The binder covers a helical stretch and a neighbouring loop on the co-chaperone DjlA N-terminal domain-containing protein from Alteromonadales, a surface where aliphatic side chains lie among acids and lysines. The binder itself is an antibody Fv.

Target sequence: MKFEQLLNHFDMGICVEQLQKESLLDIALLFVCIDEKIETEEMDIVRDWANTLHWNSAITLQDYMDDALGKCLIAIKQDETECFIQHRLSHIVDKPMRELAVSIAHRISEANGEVCDSEKRALAMLESEI

Starting design: VH: QITLKESGPTLVKPTQTLTLTCSFSGFSLSTILVGLGWIRQPPGKALEWLALIWWNDKKAHTTSLKTRLTISKDTSKNQVVLTMTNMDPVDTATYYCARISLFREENPDDREIWGQGTTVTVSS VL: ELVLTQPPSVSAAPGQKVTISCSGSSSDVELDFVSWYQQLPGTAPKLLIYDNKKRLSGIPDRFSGSKSGTSATLGITGLQTGDEADYYCGTFGVPIWDTVFGGGTELTVL

Modelled complex:
């Protein structure tokens, strides 16, 4: 059973606009987690940006972010980060929001100061998909 | 240095409620992706996870004992407490608390740390 | 609800190798975050391997872990009499916040 099918199960019943916000946040958090370390600066970037979202869900933004960290770690440890990015991007239909995904990933990458090979590959893939 | 220590009664009568406290130091249970939980091992039997509590207050309990178990944390006292109701002689075991971190720790040995364990006997 | 199944026992002679399997019961969930524990007689369990294949400091490389789909394997080469112990697998389920142990495997070195 593929990791992609697990993600589809969690997405059931979510409206398109909320699914875009969740997908974008999942991608941002993937870049925070990609070297299996979370830096306060990286997390602050995501949190500050996420607070500008109009969040429309029974699950609070903070609870969603906590659950998303688990999904990101599974993807990283199973070497499924490309599948994760492709799946989440497929739900982001607005071009400005896809460009925002790239922008946020760059800001997180620059905050870390040192960029691992996994992060470079993930960023290149994200850029190629917009 | 991270340490954990279990405390509570060593002898409990059948039907009583067991309360175990895990006192810890060297980390905060508010740290992202850190959890603390309880494991038991009856004499000569397999290890069994009982319950877990995570930094965000999410909890998990072994299904077979879910109605008997309560887990809670007090971050100001650096304690996690397990209660298990309606004790029976089959619940005689060594009870451990353990810290789990899903992050890459600077010292890999801090990834998962167990207490020394406390033996609880359930007998009349 | 995920159940991890291990063989009850395995045995081999000193110097040989052995593998211990850990099989998940759910076809919906790949195993992840697999850990392996050694429990010597009369002692508390000791973590050997975490995150499927990463050894803790001081664990010799003759201990190895691997994962494929819904199963995981502990390999021990160059068996020594001091390796005689119970071995447990453990994993975090889905969602990531749950955990479970396997039933344990008694290794006998003959």
């Amino acid at each position: 059973m593929k990791f992609e099918q697990l993600l589809n199960h969690f997405d059931m019943g979510i409206c398109v606009e909320q699914l875009q916000k969740e997908s974008l946040l999942d991608i941002a958090l993937l870049f925070v987690c990609i070297d299996e370390k979370i830096e306060t600066e990286e997390m602050d970037i995501v949190r500050d940006w996420a607070n500008t979202l109009h969040w429309n869900s029974a699950i609070t933004l903070q609870d969603y972010m906590d659950d998303a960290l688990g999904k990101c770690l599974i993807a990283i440890k199973q070497d499924e980060t490309e599948c994760f990015i492709q799946h989440r991007l497929s739900h982001i239909v607005d071009k400005p929001m896809r460009e925002l995904a790239v922008s946020i990933a760059h800001r997180i990458s620059e905050a870390n100061g040192e960029v691992c090979d996994s992060e470079k590959r993930a960023l290149a893939m994200l850029e190629s998909e917009i | 240095q991270i340490t954990l220590k279990e405390s509570g009664p060593t002898l409990v009568k059948p039907t009583q409620t067991l309360t175990l406290t895990c006192s810890f130091s060297g980390f905060s249970l508010s740290t992202i992706l850190v959890g603390l939980g309880w494991i038991r091992q009856p004499p000569g039997k397999a290890l069994e996870w009982l319950a877990l509590i995570w930094w965000n207050d999410k909890k998990a309990h072994t299904t077979s004992l879910k109605t008997r178990l309560t887990i809670s944390k007090d971050t100001s006292k650096n304690q996690v407490v397990l209660t298990m109701t309606n004790m029976d002689p089959v619940d005689t075991a060594t009870y451990y608390c353990a810290r789990i971190s899903l992050f890459r720790e600077e010292n890999p040995d801090d990834r998962e740390i167990w207490g020394q364990g406390t033996t609880v006997t359930v007998s009349s | 609800e995920l159940v991890l199944t291990q063989p009850p026992s395995v045995s081999a002679a000193p110097g040989q190798k052995v593998t211990i399997s850990c099989s998940g019961s759910s076809s919906d969930v790949e195993l992840d975050f697999v850990s392996w524990y050694q429990q010597l007689p009369g002692t508390a369990p000791k973590l050997l391997i975490y995150d499927n294949k990463k050894r803790l400091s001081g664990i010799p490389d003759r201990f190895s872990g691997s994962k494929s789909g819904t199963s995981a394997t502990l390999g021990i080469t160059g068996l020594q009499t001091g390796d005689e112990a119970d071995y447990y697998c453990g994993t975090f389920g889905v969602p990531i916040w749950d955990t479970v142990f396997g039933g344990g495997t008694e290794l006998t070195v003959l």

Every structure and outcome here comes from computer modelling of the complex, and none is measured. Binder residues carry H: or L: for the heavy or light chain, target residues have no prefix, and numbering runs sequentially along each chain.

At the start, CDR-H2 meets the target's acidic D66 and D67, while CDR-H3 reaches both L73 on the helix and the loop at E36 and I38. On the light chain, L:F33 lies against L73, I74 and K77, L:D51 forms a salt bridge with K77, and L:W97 hydrogen-bonds to D67. Each variant is made from the best design so far, the working design, and compared with it.

## Variant 1: L:P95N

For the L:P95N variant, we'd expect binding to be much stronger than the starting design's. The proline in CDR-L3 has no consistent target contact, and the asparagine only grazes L6 and F10. More happens in CDR-L1, where L:S27 gains hydrogen bonds to the backbone of M1 and L:L31 settles against that residue. L:K54 also loses its unfavorable proximity to K77.

Removing proline's backbone constraint may let the light-chain loops seat differently, which would make the benefit mostly indirect. This becomes the working design.

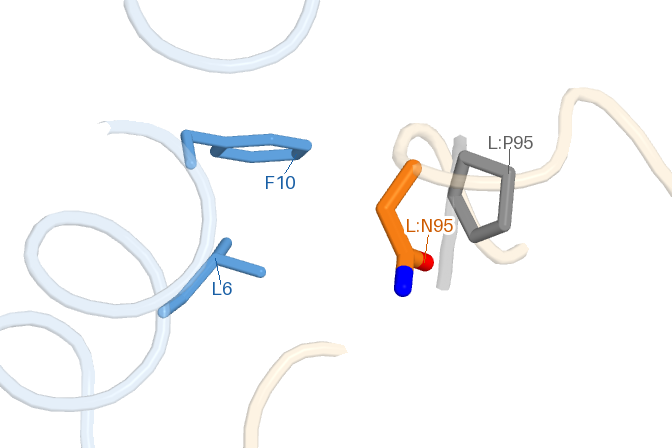
L:P95N is shown near L6 and F10, with the old side chain in gray, the new one in orange and target residues in blue. Dashes in these pictures mark polar contacts in a single prediction; the discussion ignores those that don't recur across predictions.

## Variant 2: L:D28Q/L:D51W

In the event of L:D28Q/L:D51W, predicted affinity for the target drops sharply. Beforehand, L:D28 in CDR-L1 just brushes M1, while L:D51 in CDR-L2 pairs with K77 and sits near the like-charged E36. The variant cannot be placed reliably, so its new contacts are unknown. Trading a salt bridge for a bulky neutral ring is a plausible cause, but the two replacements aren't separated here. Neither is kept.

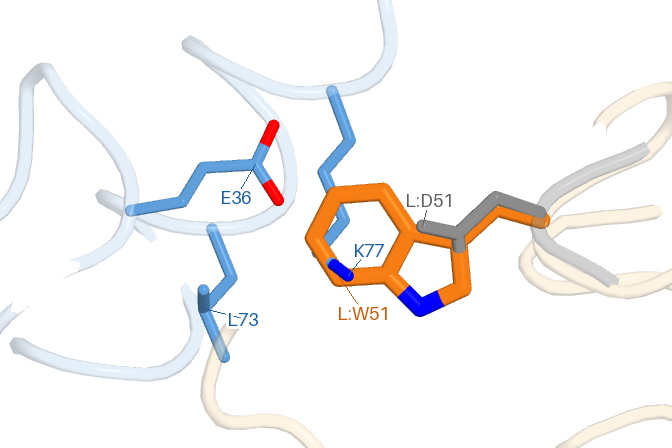
L:D51W is overlaid on the earlier design's pose, beside E36, L73 and K77.

## Variant 3: L:S27L/L:F33E

The L:S27L/L:F33E variant's computed affinity sinks far below the working design's. Both positions are in CDR-L1, where L:S27 hydrogen-bonds to the M1 backbone and L:F33 covers L73, I74, K77 and Q78. No trustworthy arrangement emerges for the variant. On chemistry alone, leucine lacks serine's hydroxyl and glutamate puts a charge against a largely nonpolar patch, so either could contribute. The working design is unchanged.

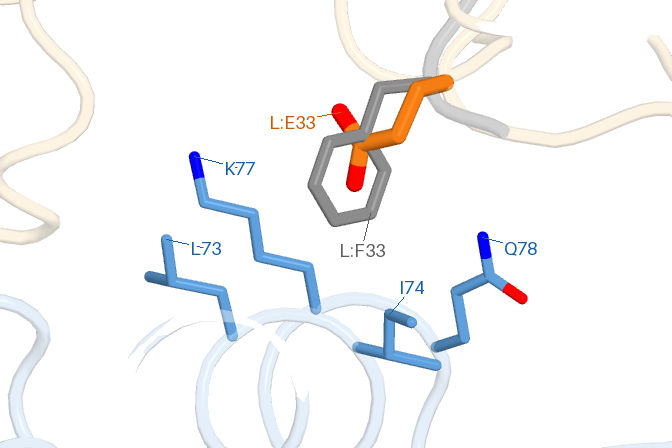
L:F33E is laid onto the earlier design's pose, with L73, I74, K77 and Q78.

## Variant 4: L:S27D/L:D51T

Owing to L:S27D/L:D51T, the complex is predicted to weaken greatly. The original residues hold the M1 backbone and K77, respectively, and the new model is too uncertain to show what takes their place. Aspartate cannot donate a side-chain hydrogen bond as serine does, and threonine cannot form a salt bridge. Small threonine and large tryptophan both remove the charge at L:51, which hints that charge matters there, although each comes with a second replacement. This pair is dropped.

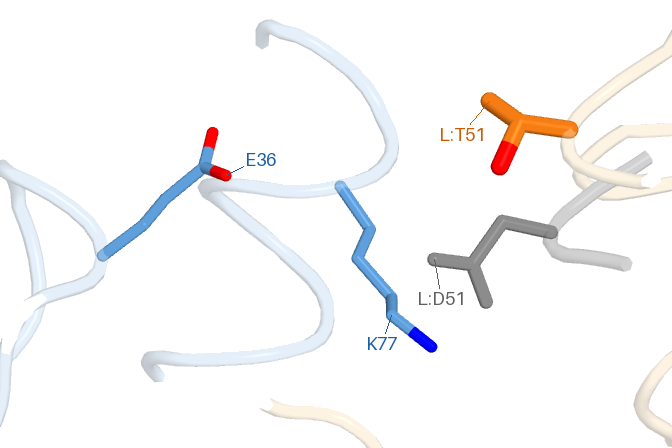
L:D51T is shown with target residues E36 and K77.

## Variant 5: L:E30R/L:D32N

The L:E30R/L:D32N variant's engagement with the target is expected to fade markedly. In CDR-L1, L:E30 hydrogen-bonds to the M1 backbone, whereas the arginine forms a salt bridge with E80. L:D32 has a backbone hydrogen bond to Q78, and the asparagine still bonds to that residue.

L:I96 gains contact with I74, but L:S27 loses a hydrogen bond to M1, and L:L31 comes away from M1 and F3. The new salt bridge apparently fails to make up for a looser hold on the target's N-terminus. Neither replacement goes forward.

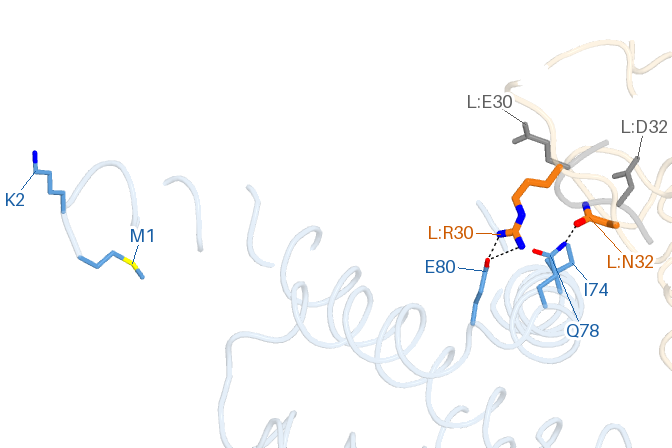
L:E30R/L:D32N is shown among M1, K2, I74, Q78 and E80.

## Variant 6: L:E30W/L:K54R

For the L:E30W/L:K54R variant, we'd expect binding to be far weaker than the working design's. L:E30's bond to M1 is again at stake, along with a salt bridge from L:K54 in CDR-L2 to E36. Arginine preserves the positive charge, making tryptophan the more drastic chemical change, but without a dependable structure the loss can't be assigned to either. The working design stands.

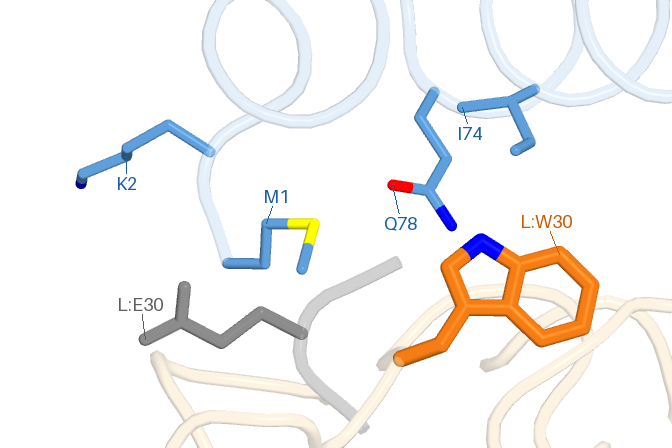
L:E30W is superimposed on the earlier design's pose, near M1, K2, I74 and Q78.

## Variant 7: H:F103L/L:K54D

With H:F103L/L:K54D, affinity for the target is predicted to increase. H:F103 in CDR-H3 rests against K37 and I38, while the smaller leucine lies against E36 and I38. L:K54 gives up its salt bridge to E36, and the aspartate makes no lasting contact, but H:R104 now pairs with E36 instead.

Leucine may fit this loop better, or removing the lysine may free E36 for the heavy chain. The effects can't be told apart, and both replacements enter the working design.

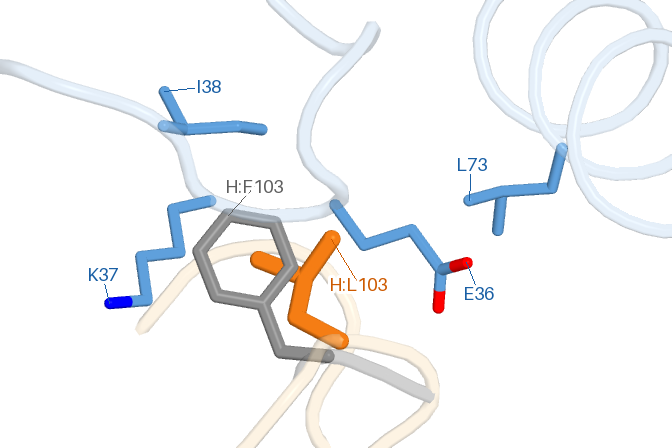
H:F103L is shown with E36, K37, I38 and L73.

## Variant 8: L:F33Y

The L:F33Y variant's modelled affinity falls far below the working design's. The phenylalanine sits against I74, K77 and Q78, and with tyrosine the complex has no convincing geometry. Since the only addition is a hydroxyl, a reasonable inference is that this spot has little tolerance for extra length or polarity. That would also fit the earlier variant containing L:F33E. Tyrosine is not adopted.

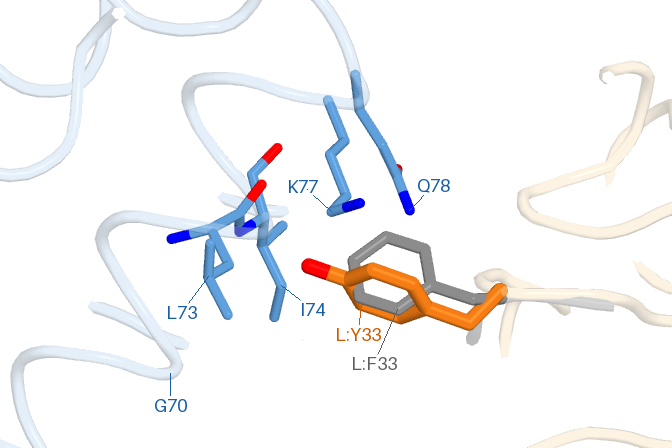
L:F33Y is placed on the earlier design's pose, alongside G70, L73, I74, K77 and Q78.

## Variant 9: L:F33L/L:G93L

Owing to L:F33L/L:G93L, the modelled complex strengthens. Leucine at L:33 keeps the contacts with I74 and K77 and lets go of Q78. At L:93 in CDR-L3, neither glycine nor leucine consistently touches the target.

Elsewhere, H:I32 gains L69, H:L103 gains L73 and L:D32 gains I74, while L:S27 loses its backbone bond to M1 and L:L31 leaves M1 and F3. The binder seems to trade the N-terminus for a closer fit along the helix. A compact nonpolar residue at L:33 could allow that, though L:G93L may also reshape its loop. Both are carried forward.

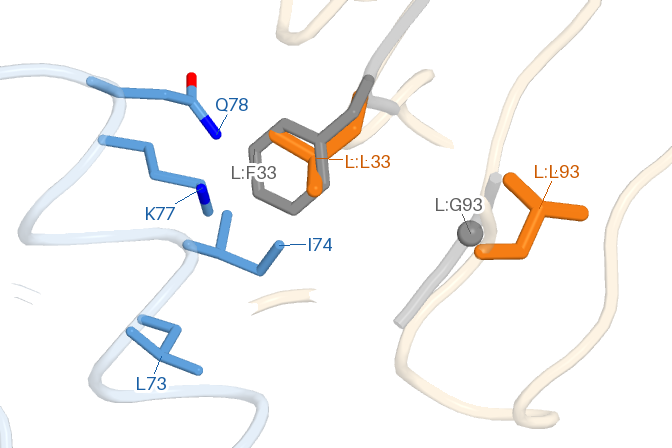
L:F33L/L:G93L is shown with L73, I74, K77 and Q78.

## Variant 10: L:I96T

The L:I96T variant's predicted engagement with the target remains steady. Although this CDR-L3 isoleucine touches G70 in the starting design, it has no stable contact in the working design, and neither does threonine. That probably explains why a smaller, more polar side chain makes little difference. Isoleucine stays.

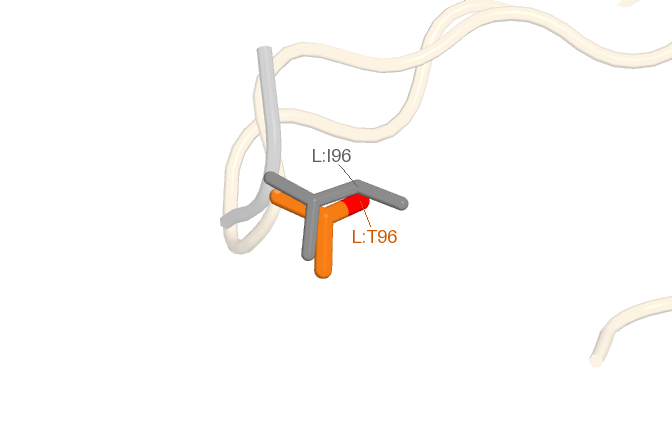
L:I96T is shown with no target residue close enough to draw.

## Variant 11: H:R104N

For the H:R104N variant, we'd expect binding to be on par with the working design's. At this stage the CDR-H3 arginine leans against E36 and shares a backbone-to-backbone hydrogen bond with it, and asparagine does both as well. A main-chain bond needs no particular side chain, which may account for the tolerance. The framework residue L:K67 loses its hydrogen bond to Q78 at no evident cost. The working design keeps arginine.

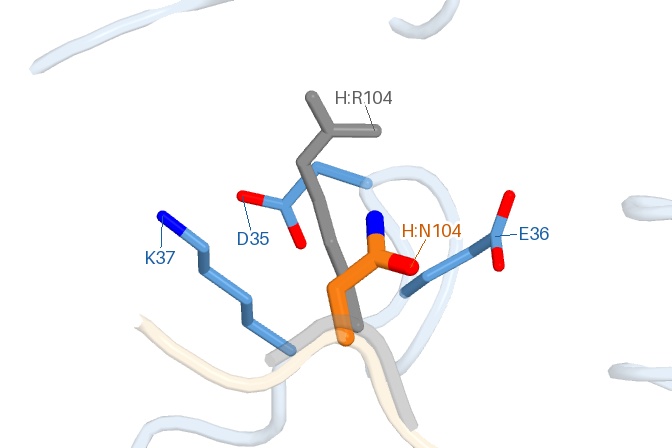
H:R104N is shown next to D35, E36 and K37.

## Variant 12: H:W55M/H:L103N

In the event of H:W55M/H:L103N, affinity is expected to decrease steeply. H:W55 in CDR-H2 lies against D66, a contact methionine doesn't maintain. H:L103 spans E36, I38 and L73, whereas asparagine merely skims K37.

H:L102 picks up L73, but H:I32 loses L69, H:N56 no longer rests on D66, and the L:K67 bond to Q78 goes. Two heavy-chain footholds appear to loosen together, and their shares of the loss are unknown. Both replacements are discarded.

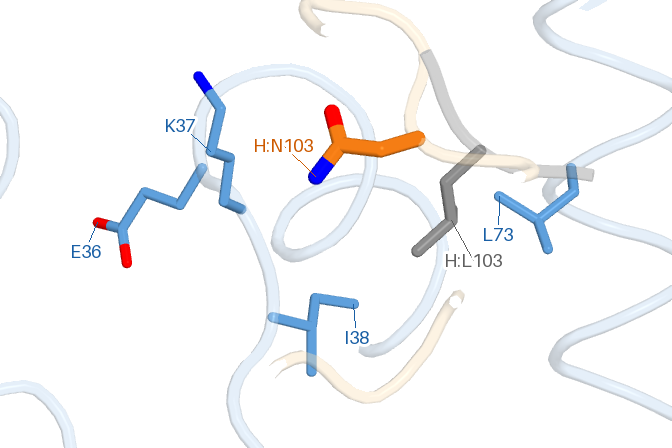
H:L103N is shown with E36, K37, I38 and L73.

## Variant 13: L:D51W

The L:D51W variant's predicted affinity sinks below the working design's. Tryptophan still touches K77 but cannot form the aspartate's salt bridge. H:L103 also loses E36, and L:K67 loses Q78.

Like-charge encounters between L:D51 and E36 and between H:R111 and K77 disappear, yet that relief is evidently not enough. With the replacement now tested alone, the case for an acid facing K77 is firmer, and it fits both earlier pairs that changed this position. Aspartate is retained.

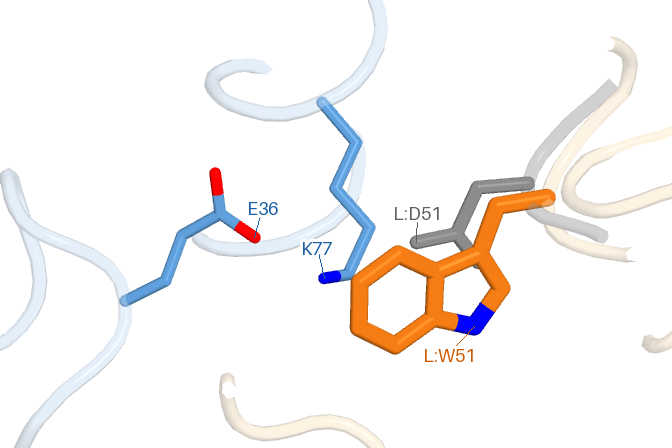
L:D51W is shown beside E36 and K77.

## Variant 14: H:R104D/H:E105K

With H:R104D/H:E105K, the complex is predicted to hold about as well as before. Aspartate at H:104 loses the arginine's contacts with E36, including the backbone bond. H:E105 has no regular partner on the target, but the lysine replacing it lies along E36 and forms a salt bridge, while H:E106 does the same with K37. CDR-H3 seems to exchange one grip on the loop for a comparable one. The pair is not taken up.

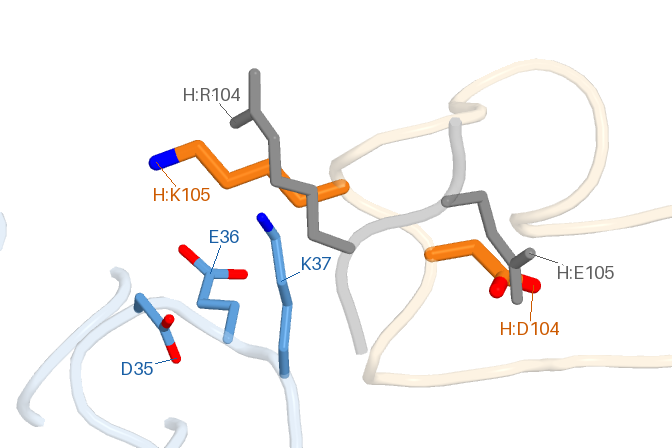
H:R104D/H:E105K is shown with D35, E36 and K37.

## Variant 15: L:W97H

The L:W97H variant's engagement with the target is expected to fade. The CDR-L3 tryptophan both hydrogen-bonds to D67 and lies over G70, and histidine keeps only the hydrogen bond. H:I32 and H:L33 also lose L69, and L:K67 loses Q78. Glycine leaves an open patch on a helix, which the broad indole probably covers better than the smaller imidazole. Tryptophan remains.

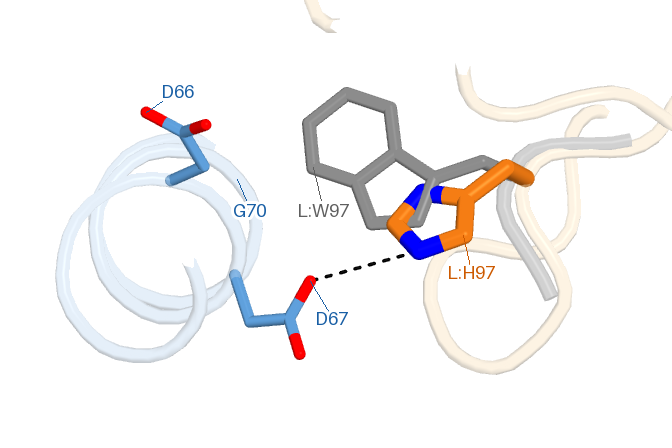
L:W97H is shown near D66, D67 and G70.

## What the target wants

The best design overall is variant 9, which carries H:F103L/L:F33L/L:K54D/L:G93L/L:P95N and is predicted to bind far better than the start, with a confidently modelled interface.

Final design: VH: QITLKESGPTLVKPTQTLTLTCSFSGFSLSTILVGLGWIRQPPGKALEWLALIWWNDKKAHTTSLKTRLTISKDTSKNQVVLTMTNMDPVDTATYYCARISLLREENPDDREIWGQGTTVTVSS VL: ELVLTQPPSVSAAPGQKVTISCSGSSSDVELDLVSWYQQLPGTAPKLLIYDNKDRLSGIPDRFSGSKSGTSATLGITGLQTGDEADYYCGTFLVNIWDTVFGGGTELTVL

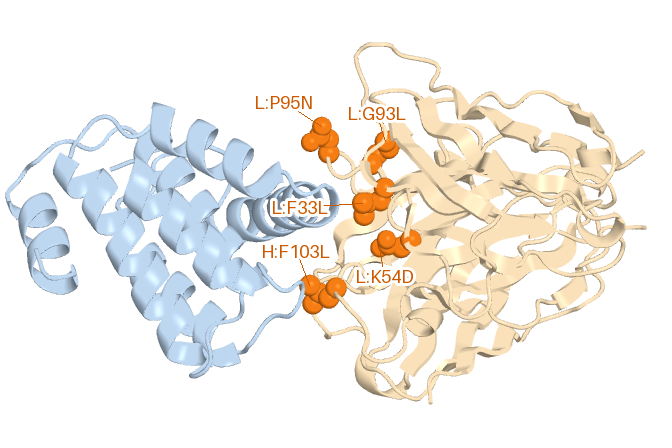
The whole final complex is shown with the target in pale blue, the binder in pale orange and the side chains that differ from the start as orange spheres.

The predictions favor nonpolar coverage of the helix from L69 to I74. H:I32 and H:L33 meet L69, leucine at L:33 joins L:F92 and L:V94 around I74, and tryptophan at L:97 covers G70 while bonding to D67. Leucine at H:103 links L73 to the loop at E36 and I38. The leucines at L:33 and H:103 each arrive with a partner replacement, so their individual credit is uncertain, whereas asparagine in place of proline at L:95 helps on its own.

Around that core, the favored design keeps an acid at L:51 for K77, a lysine at H:58 for D67, and H:W55 and H:N56 against D66. There is more freedom at L:96, and at H:104 and H:105 when CDR-H3 still holds E36. The predictions argue against polar or longer side chains at L:33, a smaller ring at L:97, neutralizing L:51, and giving up the bulk at H:55 and the nonpolar side chain at H:103 together. Changes at L:27, L:28 and L:30 also call for caution, though they are tested only in pairs and while CDR-L1 still holds the target's N-terminus.